The target is a putative ModE-family transcriptional regulator from Thermoproteaceae, possibly a single domain of it.

Target sequence: MSVSVRFRVWIEVGDRHVIGPGGYEILKAIDEVGSISGAARKLGMSYRFVWNYVDRMEKTLGVKLVDARKGGRGRGGAKLTPEGQALLKYYEEILEEMNQVASKWSQELTQRFRNLTSYDL

Starting binder sequence: MRSEAREELIELFRQAAENFNEDLEEEADRVERMSDEELKEFMKRNKPELRFLASDAPGPGDEFFYYLFN

Predicted structure:
């Protein structure tokens, strides 16, 4: 028997959603592919959905996260701004720490659930 | 598709409108009006977006996604 602790992380400013697991995947795909349309295709999502999500994050934070003008200089691309890179990095750092906690408790509960399920009624 | 899928998708889109984008309220209205055949194709075509909406913020999460597609 193995036990797995799972979690989801999303970041809010006040009561307004900024980024969650899917938003992270979107920013990471834009960073890797170099375009919003390419990121959308990689993720199997529509261009409009991806664009609207990025726009929503930017409006909520009041900063630009993706610079489509830079990529558009001849190839129709996009690049994360320094703020977009920072947000991506912050989310990754949070995930790393949350993964460590989840791993610790997955191991701990694997041991403890053996005791729980070993005590028959 | 399960017979409850329409009502669950409507609720998903209404929650998503609160969390992400008010325009998603119009998607809830569209789902309400779809035939069963249109809804089945809509769900199949938009599975990545629906998973995203179910999981990206406070809401039903993966259990709802599994229920919706299984």
């Amino acid at each position: 028997m193995s036990v797995s602790v799972r979690f989801r992380v999303w970041i809010e400013v006040g009561d307004r959603h900024v980024i969650g697991p899917g938003g992270y995947e979107i920013l990471k795909a834009i960073d890797e592919v170099g375009s919003i349309s390419g990121a959308a295709r990689k993720l199997g999502m529509s261009y409009r959905f991806v664009w609207n999500y990025v726009d929503r994050m930017e409006k909520t934070l009041g900063v630009k996260l993706v610079d489509a003008r830079k990529g558009g200089r001849g190839r129709g691309g996009a690049k994360l701004t320094p703020e977009g890179q920072a947000l991506l990095k912050y989310y990754e750092e949070i995930l790393e720490e949350m993964n460590q906690v989840a791993s610790k408790w997955s191991q701990e509960l694997t041991q403890r659930f053996r005791n729980l399920t070993s005590y028959d009624l | 598709m399960r017979s409850e899928a329409r009502e669950e998708l409507i609720e998903l889109f209404r929650q998503a409108a609160e969390n992400f984008n008010e325009d998603l309220e119009e998607e809830a209205d569209r789902v309400e009006r779809m035939s069963d055949e249109e809804l089945k194709e809509f769900m199949k075509r938009n599975k990545p977006e629906l998973r995203f909406l179910a999981s990206d913020a406070p809401g039903p999460g993966d259990e709802f996604f599994y229920y919706l597609f299984n």

All structures and binding outcomes here are computed, and none has been measured.

The first mutant of the binder, Phe20→Tyr/Pro48→Asp/Phe52→Leu/Asp56→Asn, is less likely to bind than the starting design, by the model. One mutation lies in helix 1 and three in helix 3. Neither sequence can be placed reliably on the target, so no contacts explain the difference. The starting design remains the reference, the best design so far and the basis for the next mutant.

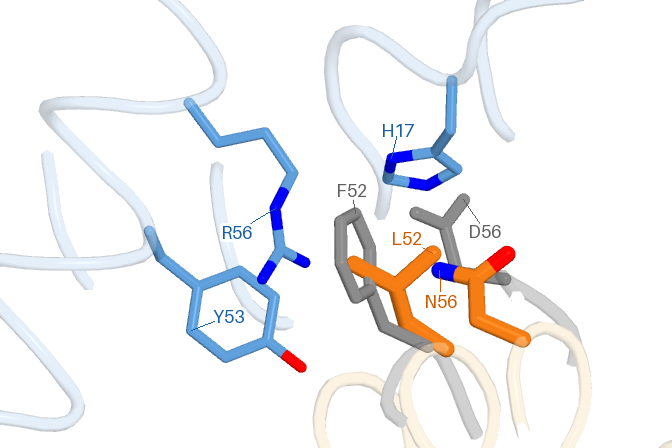
Asp56→Asn and Phe52→Leu near the target's His17, Tyr53 and Arg56, with the old binder laid onto the new pose (old side chains gray, new ones orange, target residues blue). In every panel, a dashed line is a polar contact in that particular model; some don't hold up in repeat predictions, and the text doesn't count them.

Phe52→Ala is expected to enhance affinity. The binder now takes up a defined position, in which Ala52 of helix 3 packs against the target's Phe49 and hydrogen-bonds through its backbone to the target's Tyr53. The phenyl ring was probably too bulky to let the helix come this close. This mutant becomes the reference.

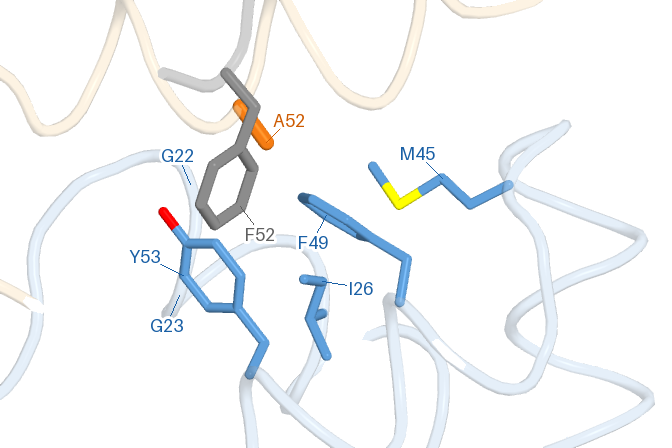
Phe52→Ala beside the target's Gly22, Met45, Phe49 and Tyr53.

With Ala52→Phe/Leu53→Phe, predicted affinity is much lower. In the reference, both binder residues rest on the target's Phe49, and Leu53 also lies against the target's Tyr53. With two rings in their place, the model no longer finds a dependable binding mode. This fits crowding at position 52, though the effect of Phe53 cannot be separated out.

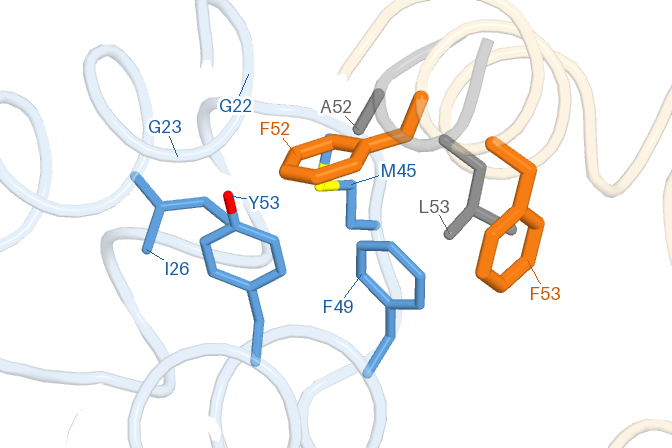
Ala52→Phe and Leu53→Phe with the target's Gly22, Met45, Phe49 and Tyr53.

The mutant Leu24→Tyr/Ser55→Ala is more likely to bind, by the model. In helix 2, Leu24 had no lasting contact, whereas Tyr24 grazes the target's Phe49 and Tyr53. In helix 3, Ala55 keeps the packing that serine had on the target's Pro21 but lacks its backbone hydrogen bond to the target's Arg8. Alanine favors helices and suits a nonpolar proline ring, yet the contacts do not clearly account for the gain. Both mutations pass into the reference.

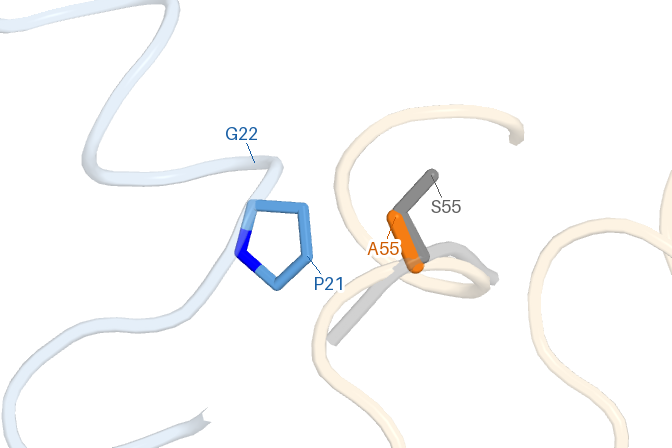
Ser55→Ala next to the target's Pro21 and Gly22.

Asn19→His/Phe20→Val/Glu49→Trp/Ala55→Glu is expected to reduce affinity sharply, and the binder's placement becomes uncertain. Asn19 had no regular partner, but the other three did. Phe20 lay against the target's His17 and Arg56, and Ala55 against its Pro21. Glu49 packed on the target's Met45 and Phe49 and hydrogen-bonded to the backbone of its Ser46. Lost packing, added bulk or a charge beside the proline could each contribute.

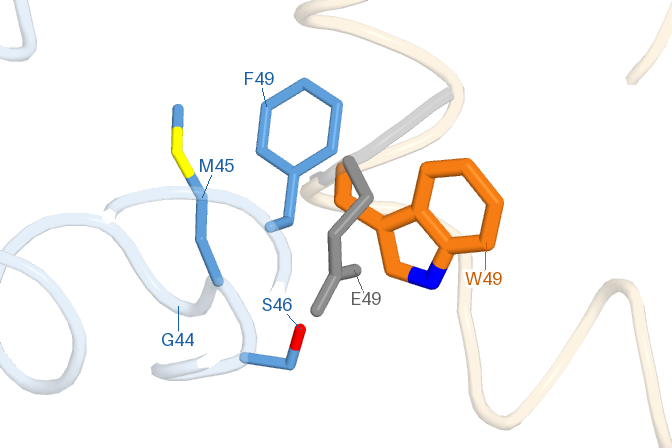
Glu49→Trp among the target's Gly44, Met45, Ser46 and Phe49.

Predicted affinity is lower for Pro48→Leu. In helix 3, proline packs against the target's Gly44 and Met45, while leucine reaches only Gly44. The binder's Glu49 gains a hydrogen bond to the target's Ser46, which does not make up the difference. The compact ring may fit this loop better than a longer, flexible side chain, so Pro48 stays.

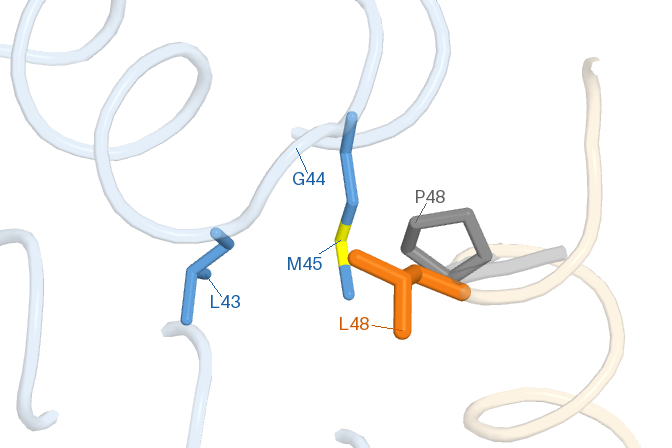
Pro48→Leu facing the target's Leu43, Gly44 and Met45.

Glu49→Asp/Ala52→Val makes the binder less likely to bind, by the model. The shorter Asp49 adds a hydrogen bond to the target's Ser46 but leaves its Met45, and Val52 spreads across the target's Gly22, Met45, Phe49 and Tyr53. Farther along helix 3, Leu53 loses its packing on the target's Tyr53, Ala55 leaves the target's Pro21, and Asp56 shifts from the target's His17 to Pro21. Extra local contact seems to come at the cost of displacing the helix.

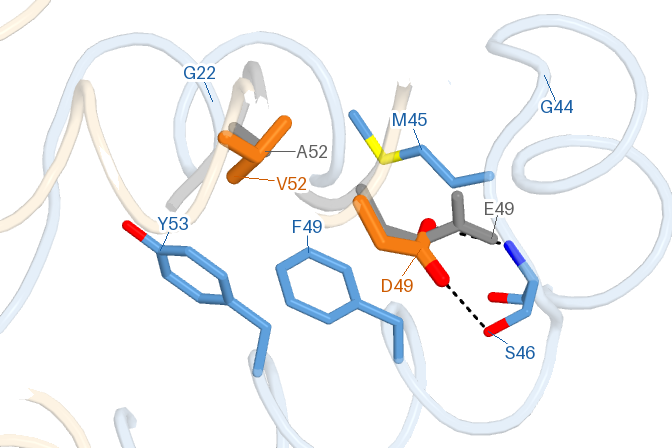
Ala52→Val and Glu49→Asp with the target's Gly22, Met45, Ser46, Phe49 and Tyr53.

For Asn19→Ser/Glu49→Gln/Ala52→Glu/Leu53→Met, predicted affinity is far lower, and no clear binding mode emerges. The last three mutations replace helix 3 residues that all touched the target's Phe49. A long, charged glutamate in the tight space held by Ala52 is a plausible cause, though it is not tested alone.

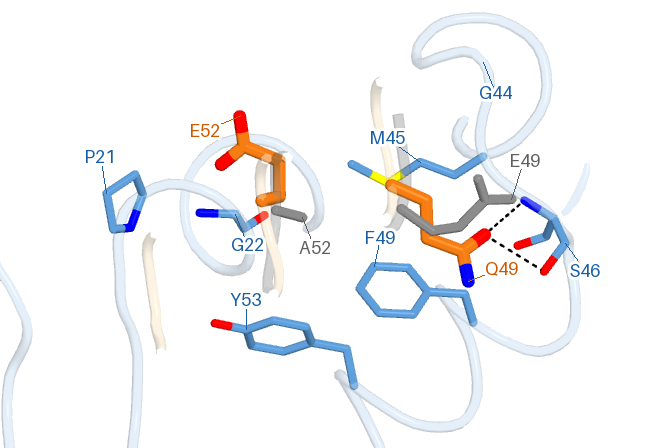
Ala52→Glu and Glu49→Gln near the target's Gly22, Met45, Ser46, Phe49 and Tyr53.

Asn19→Tyr/Phe20→Ile/Ala57→Thr/Pro60→Met is expected to enhance affinity greatly. In helix 1, Tyr19 packs against and hydrogen-bonds to the target's Glu12 and His17, where asparagine made no steady contact. Tyrosine suits this role because it offers both a broad ring and a hydroxyl. Ile20 keeps phenylalanine's contacts with the target's His17 and Arg56. In the loop after helix 3, Thr57 newly brushes the target's Arg8 and Trp10. Met60 forms a backbone hydrogen bond to that Arg8, which proline, lacking an amide hydrogen, only skimmed.

Elsewhere, the backbones of the binder's Ala55 and Asp56 gain hydrogen bonds to the target's Trp10, and the binder's Asn21 meets the target's Arg56. Ala52 gives up its bond to the target's Tyr53, and Leu53 its packing on the target's Phe49. No single mutation can take the credit, and all four enter the reference.

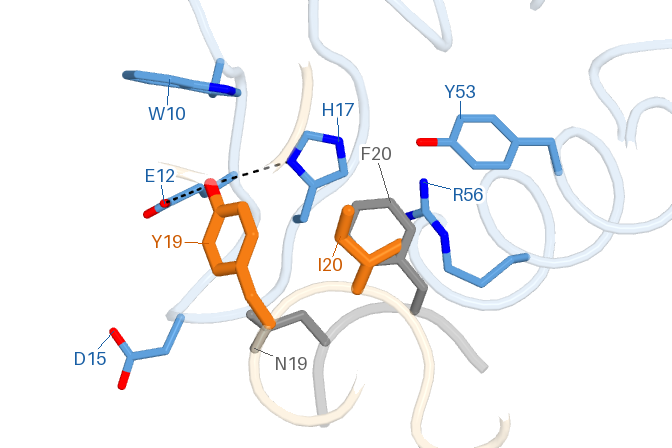
Phe20→Ile and Asn19→Tyr beside the target's Trp10, Glu12, His17 and Arg56.

Glu18→Asp/Glu49→Tyr/Arg51→Ser/Glu63→Gly is much less likely to bind, by the model. Of these positions, only 49 steadily touches the target. Tyr49 lies on the target's Phe49 and Tyr53 but gives up glutamate's contacts with its Met45 and Ser46. The binder's Arg30 also comes close to the target's Arg48, pairing two positive charges. New contacts from the binder's Asn46 and Ala52 do not compensate, and glycine may additionally loosen helix 4.

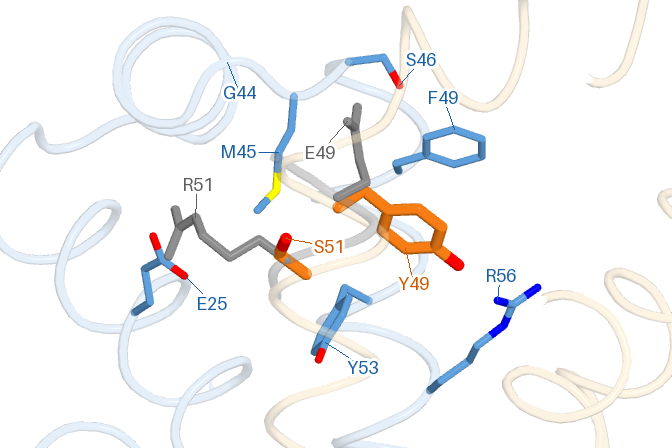
Glu49→Tyr and Arg51→Ser with the target's Glu25, Met45, Ser46, Phe49 and Tyr53.

Ser3→Pro/Glu26→Lys/Pro48→Asn/Glu49→Ala leaves predicted affinity about the same. Binder positions 3 and 26 have no regular contact with the target. Asn48 keeps proline's packing on the target's Met45 and trades Gly44 for a hydrogen bond to the backbone of the target's Leu43. Ala49 retains only the contact with the target's Phe49. The new bond may offset the one lost to Ser46; in any case, Glu49 is dispensable in this combination. The reference is unchanged.

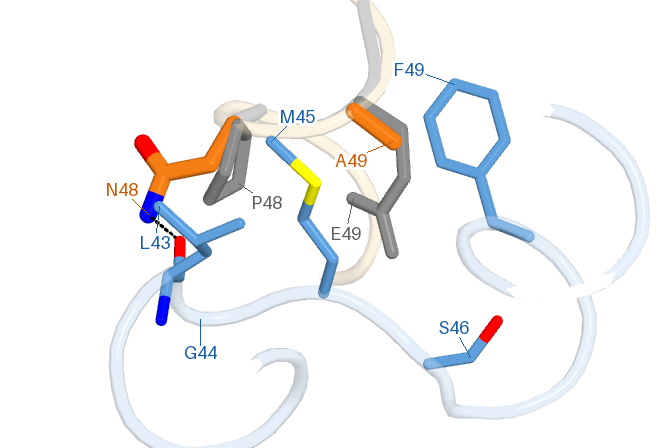
Glu49→Ala and Pro48→Asn along the target's Leu43, Gly44, Met45, Ser46 and Phe49.

A large drop in predicted affinity follows Pro48→Phe/Glu49→Met/Pro58→Leu/Met60→Asp. Phe48 and Met49 both lose the target's Met45, and Met49 lacks the bond to its Ser46. In the binder's loop, Leu58 abandons proline's packing on the target's Trp10, while Asp60 swaps the backbone bond to the target's Arg8 for a salt bridge with its Arg6. Tyr19 and Ala55 of the binder also lose contacts. The salt bridge and new packing of Ile20 on the target's Tyr53 appear too little to offset such widespread losses.

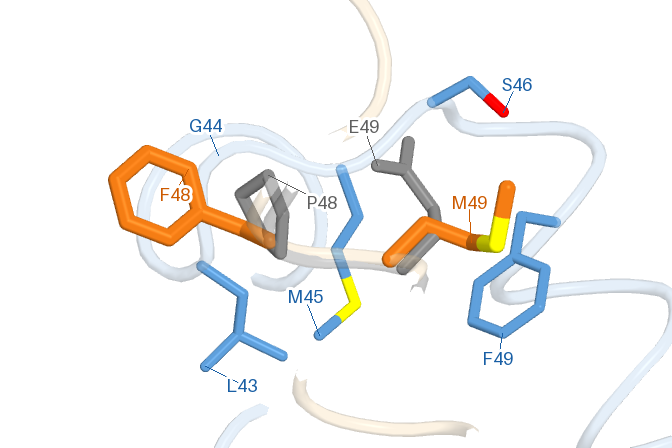
Glu49→Met and Pro48→Phe against the target's Gly44, Met45, Ser46 and Phe49.

Tyr19→His/Arg51→Ala/Ala52→Ser/Leu53→Tyr is expected to reduce affinity substantially, and the model cannot settle on a position for the binder. The shorter histidine may fail to span the target's Glu12 and His17 as Tyr19 did. In helix 3, Arg51 had no steady partner, Ala52 sat lightly against the target, and Leu53 packed on the target's Tyr53. Added polarity at 52 or bulk at 53 could also be responsible.

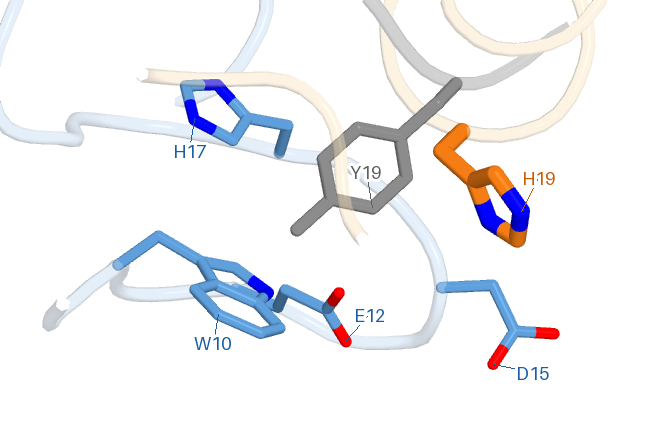
Tyr19→His near the target's Trp10, Glu12, Asp15 and His17.

By the model, Ile20→Gln/Ala52→Gly/Thr57→Tyr/Glu63→Leu is far less likely to bind, and it has no well-defined placement. Polar glutamine replaces the hydrophobic side chain that rested on the target's His17 and Arg56. Glycine may weaken helix 3, and a large ring replaces Thr57, which only grazed the target's Arg8 and Trp10. Glu63 had no lasting contact. The individual effects cannot be told apart.

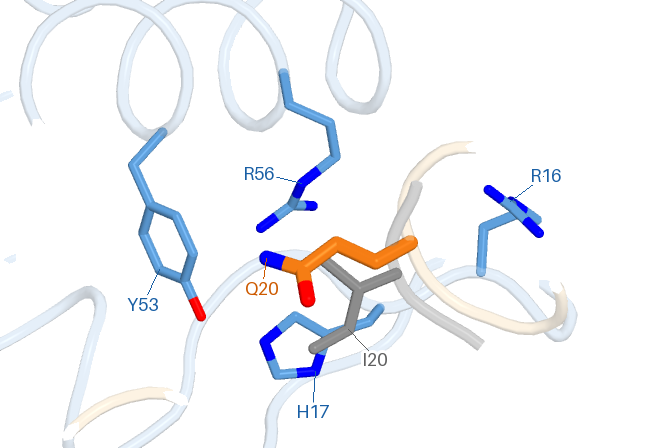
Ile20→Gln, laid onto the reference pose, with the target's Arg16, His17, Tyr53 and Arg56.

With Asp56→Glu alone, predicted affinity is much lower. In the reference, Asp56 of helix 3 packs among the target's His17, Gly20, Gly22 and Tyr53. Its side chain hydrogen-bonds to that Tyr53 and to the backbone of Gly22 and Gly23, while its own backbone bonds to the target's Trp10. Those two glycines lie at the start of a target helix, where free amide groups welcome a carboxylate. Glutamate keeps the charge, yet the binder can no longer be placed with any certainty, which suggests that the site has no room for one more methylene.

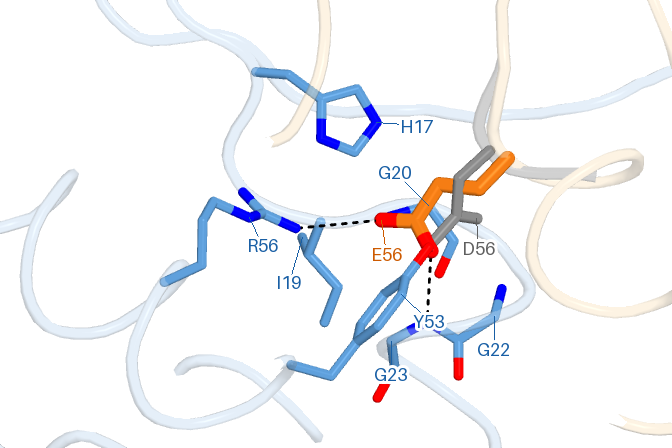
Asp56→Glu among the target's His17, Gly20, Gly22, Gly23 and Tyr53.

Glu8→Leu/Phe13→Leu has little effect on predicted affinity. Both positions lie in helix 1 and make no sustained contact with the target before or after mutation, which probably explains the tolerance. Neither mutation is carried forward.

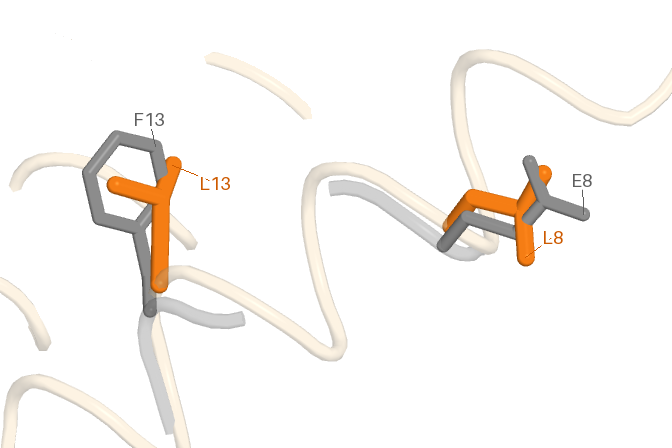
Glu8→Leu and Phe13→Leu, with no target residue close enough to be drawn.

Glu49→Gln/Ala52→Gly is expected to reduce affinity markedly. Gln49 still packs on the target's Met45 and Phe49 but loses the bond to its Ser46 backbone. Ala52 lightly touched the target's Gly22, Glu25, Met45 and Tyr53, and glycine keeps only Gly22 and Tyr53. Thr57 gains a backbone bond to the target's Arg8, but the binder's Tyr19 loses its hydrogen bonds to the target's Glu12 and His17 and its packing on Glu12. Small changes in helix 3 thus seem to shift helix 1 as well.

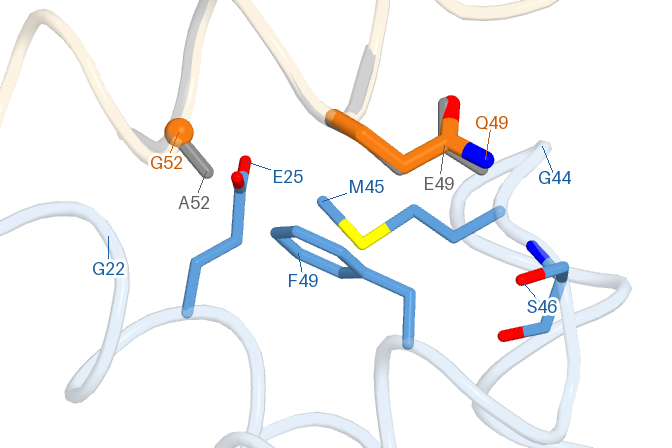
Glu49→Gln and Ala52→Gly beside the target's Gly22, Glu25, Met45, Ser46 and Phe49.

The mutant Pro48→Asn/Glu49→Asp/Ala52→Thr/Ala55→Ser is much less likely to bind, by the model. Asn48 hydrogen-bonds to the backbone of the target's Leu43 and Gly44 but leaves its Met45, and Asp49 adds a bond to the target's Ser46. Thr52 presses on the target's Gly22, Met45 and Phe49. Ser55 loses alanine's packing on the target's Pro21 and backbone bond to its Arg8, and Leu53 comes off the target's Tyr53. That last loss also accompanied Asp49 with Val52, so a branched residue at 52 may prop the helix away, although Asp49 is present both times.

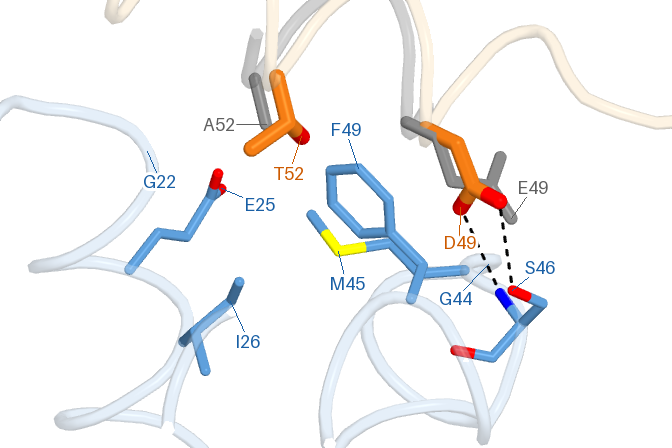
Glu49→Asp and Ala52→Thr with the target's Gly22, Met45, Ser46 and Phe49.

The best design overall is the last reference, which carries Asn19→Tyr/Phe20→Ile/Leu24→Tyr/Phe52→Ala/Ser55→Ala/Ala57→Thr/Pro60→Met. Its predicted affinity is far higher than that of the starting design, and its modelled interface is well defined.

Final binder sequence: MRSEAREELIELFRQAAEYINEDYEEEADRVERMSDEELKEFMKRNKPELRALAADTPGMGDEFFYYLFN

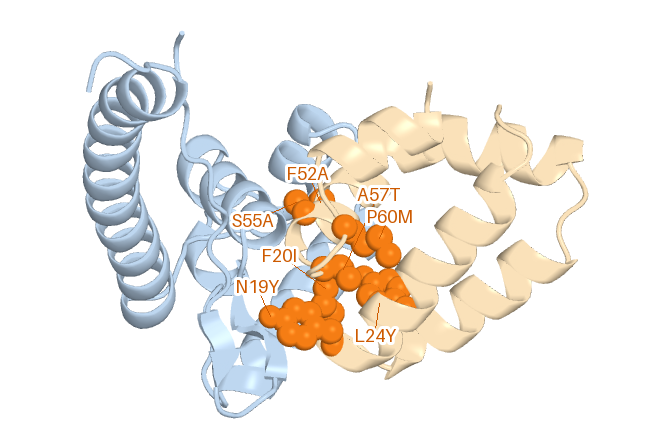
The final complex, with the target in pale blue, the binder in pale orange and the side chains that differ from the start as orange spheres.

Against this target, the predictions favor a closely seated helix 3, and single mutations give the firmest guidance. Binder position 56 calls for aspartate, whose short carboxylate meets the target's Gly22, Gly23 and Tyr53. Position 52 does best with alanine, as every mutant with a larger residue or glycine there fares worse, though always in company with other mutations. Proline is preferred to leucine at 48, against the target's Gly44 and Met45.

The remaining preferences rest on combined mutations. In helix 3, the model favors Leu53 on the target's Tyr53 and a small, nonpolar Ala55 on its Pro21. Glu49 suits the target's Met45, Ser46 and Phe49, although alanine is tolerated there alongside Asn48. Helix 1 supplies Tyr19 for the target's Glu12 and His17, and a hydrophobic residue at 20 for its His17 and Arg56, with the adjacent Asn21 also on that arginine. The binder's Pro58 covers the target's Trp10, while the backbone at 55, 56 and 60 hydrogen-bonds to the target's Arg8 and Trp10.

The predictions argue against bulk at 48, 49, 52 and 53, a longer acid at 56, and new local contacts that come at the expense of those made by Tyr19, Leu53 or Ala55.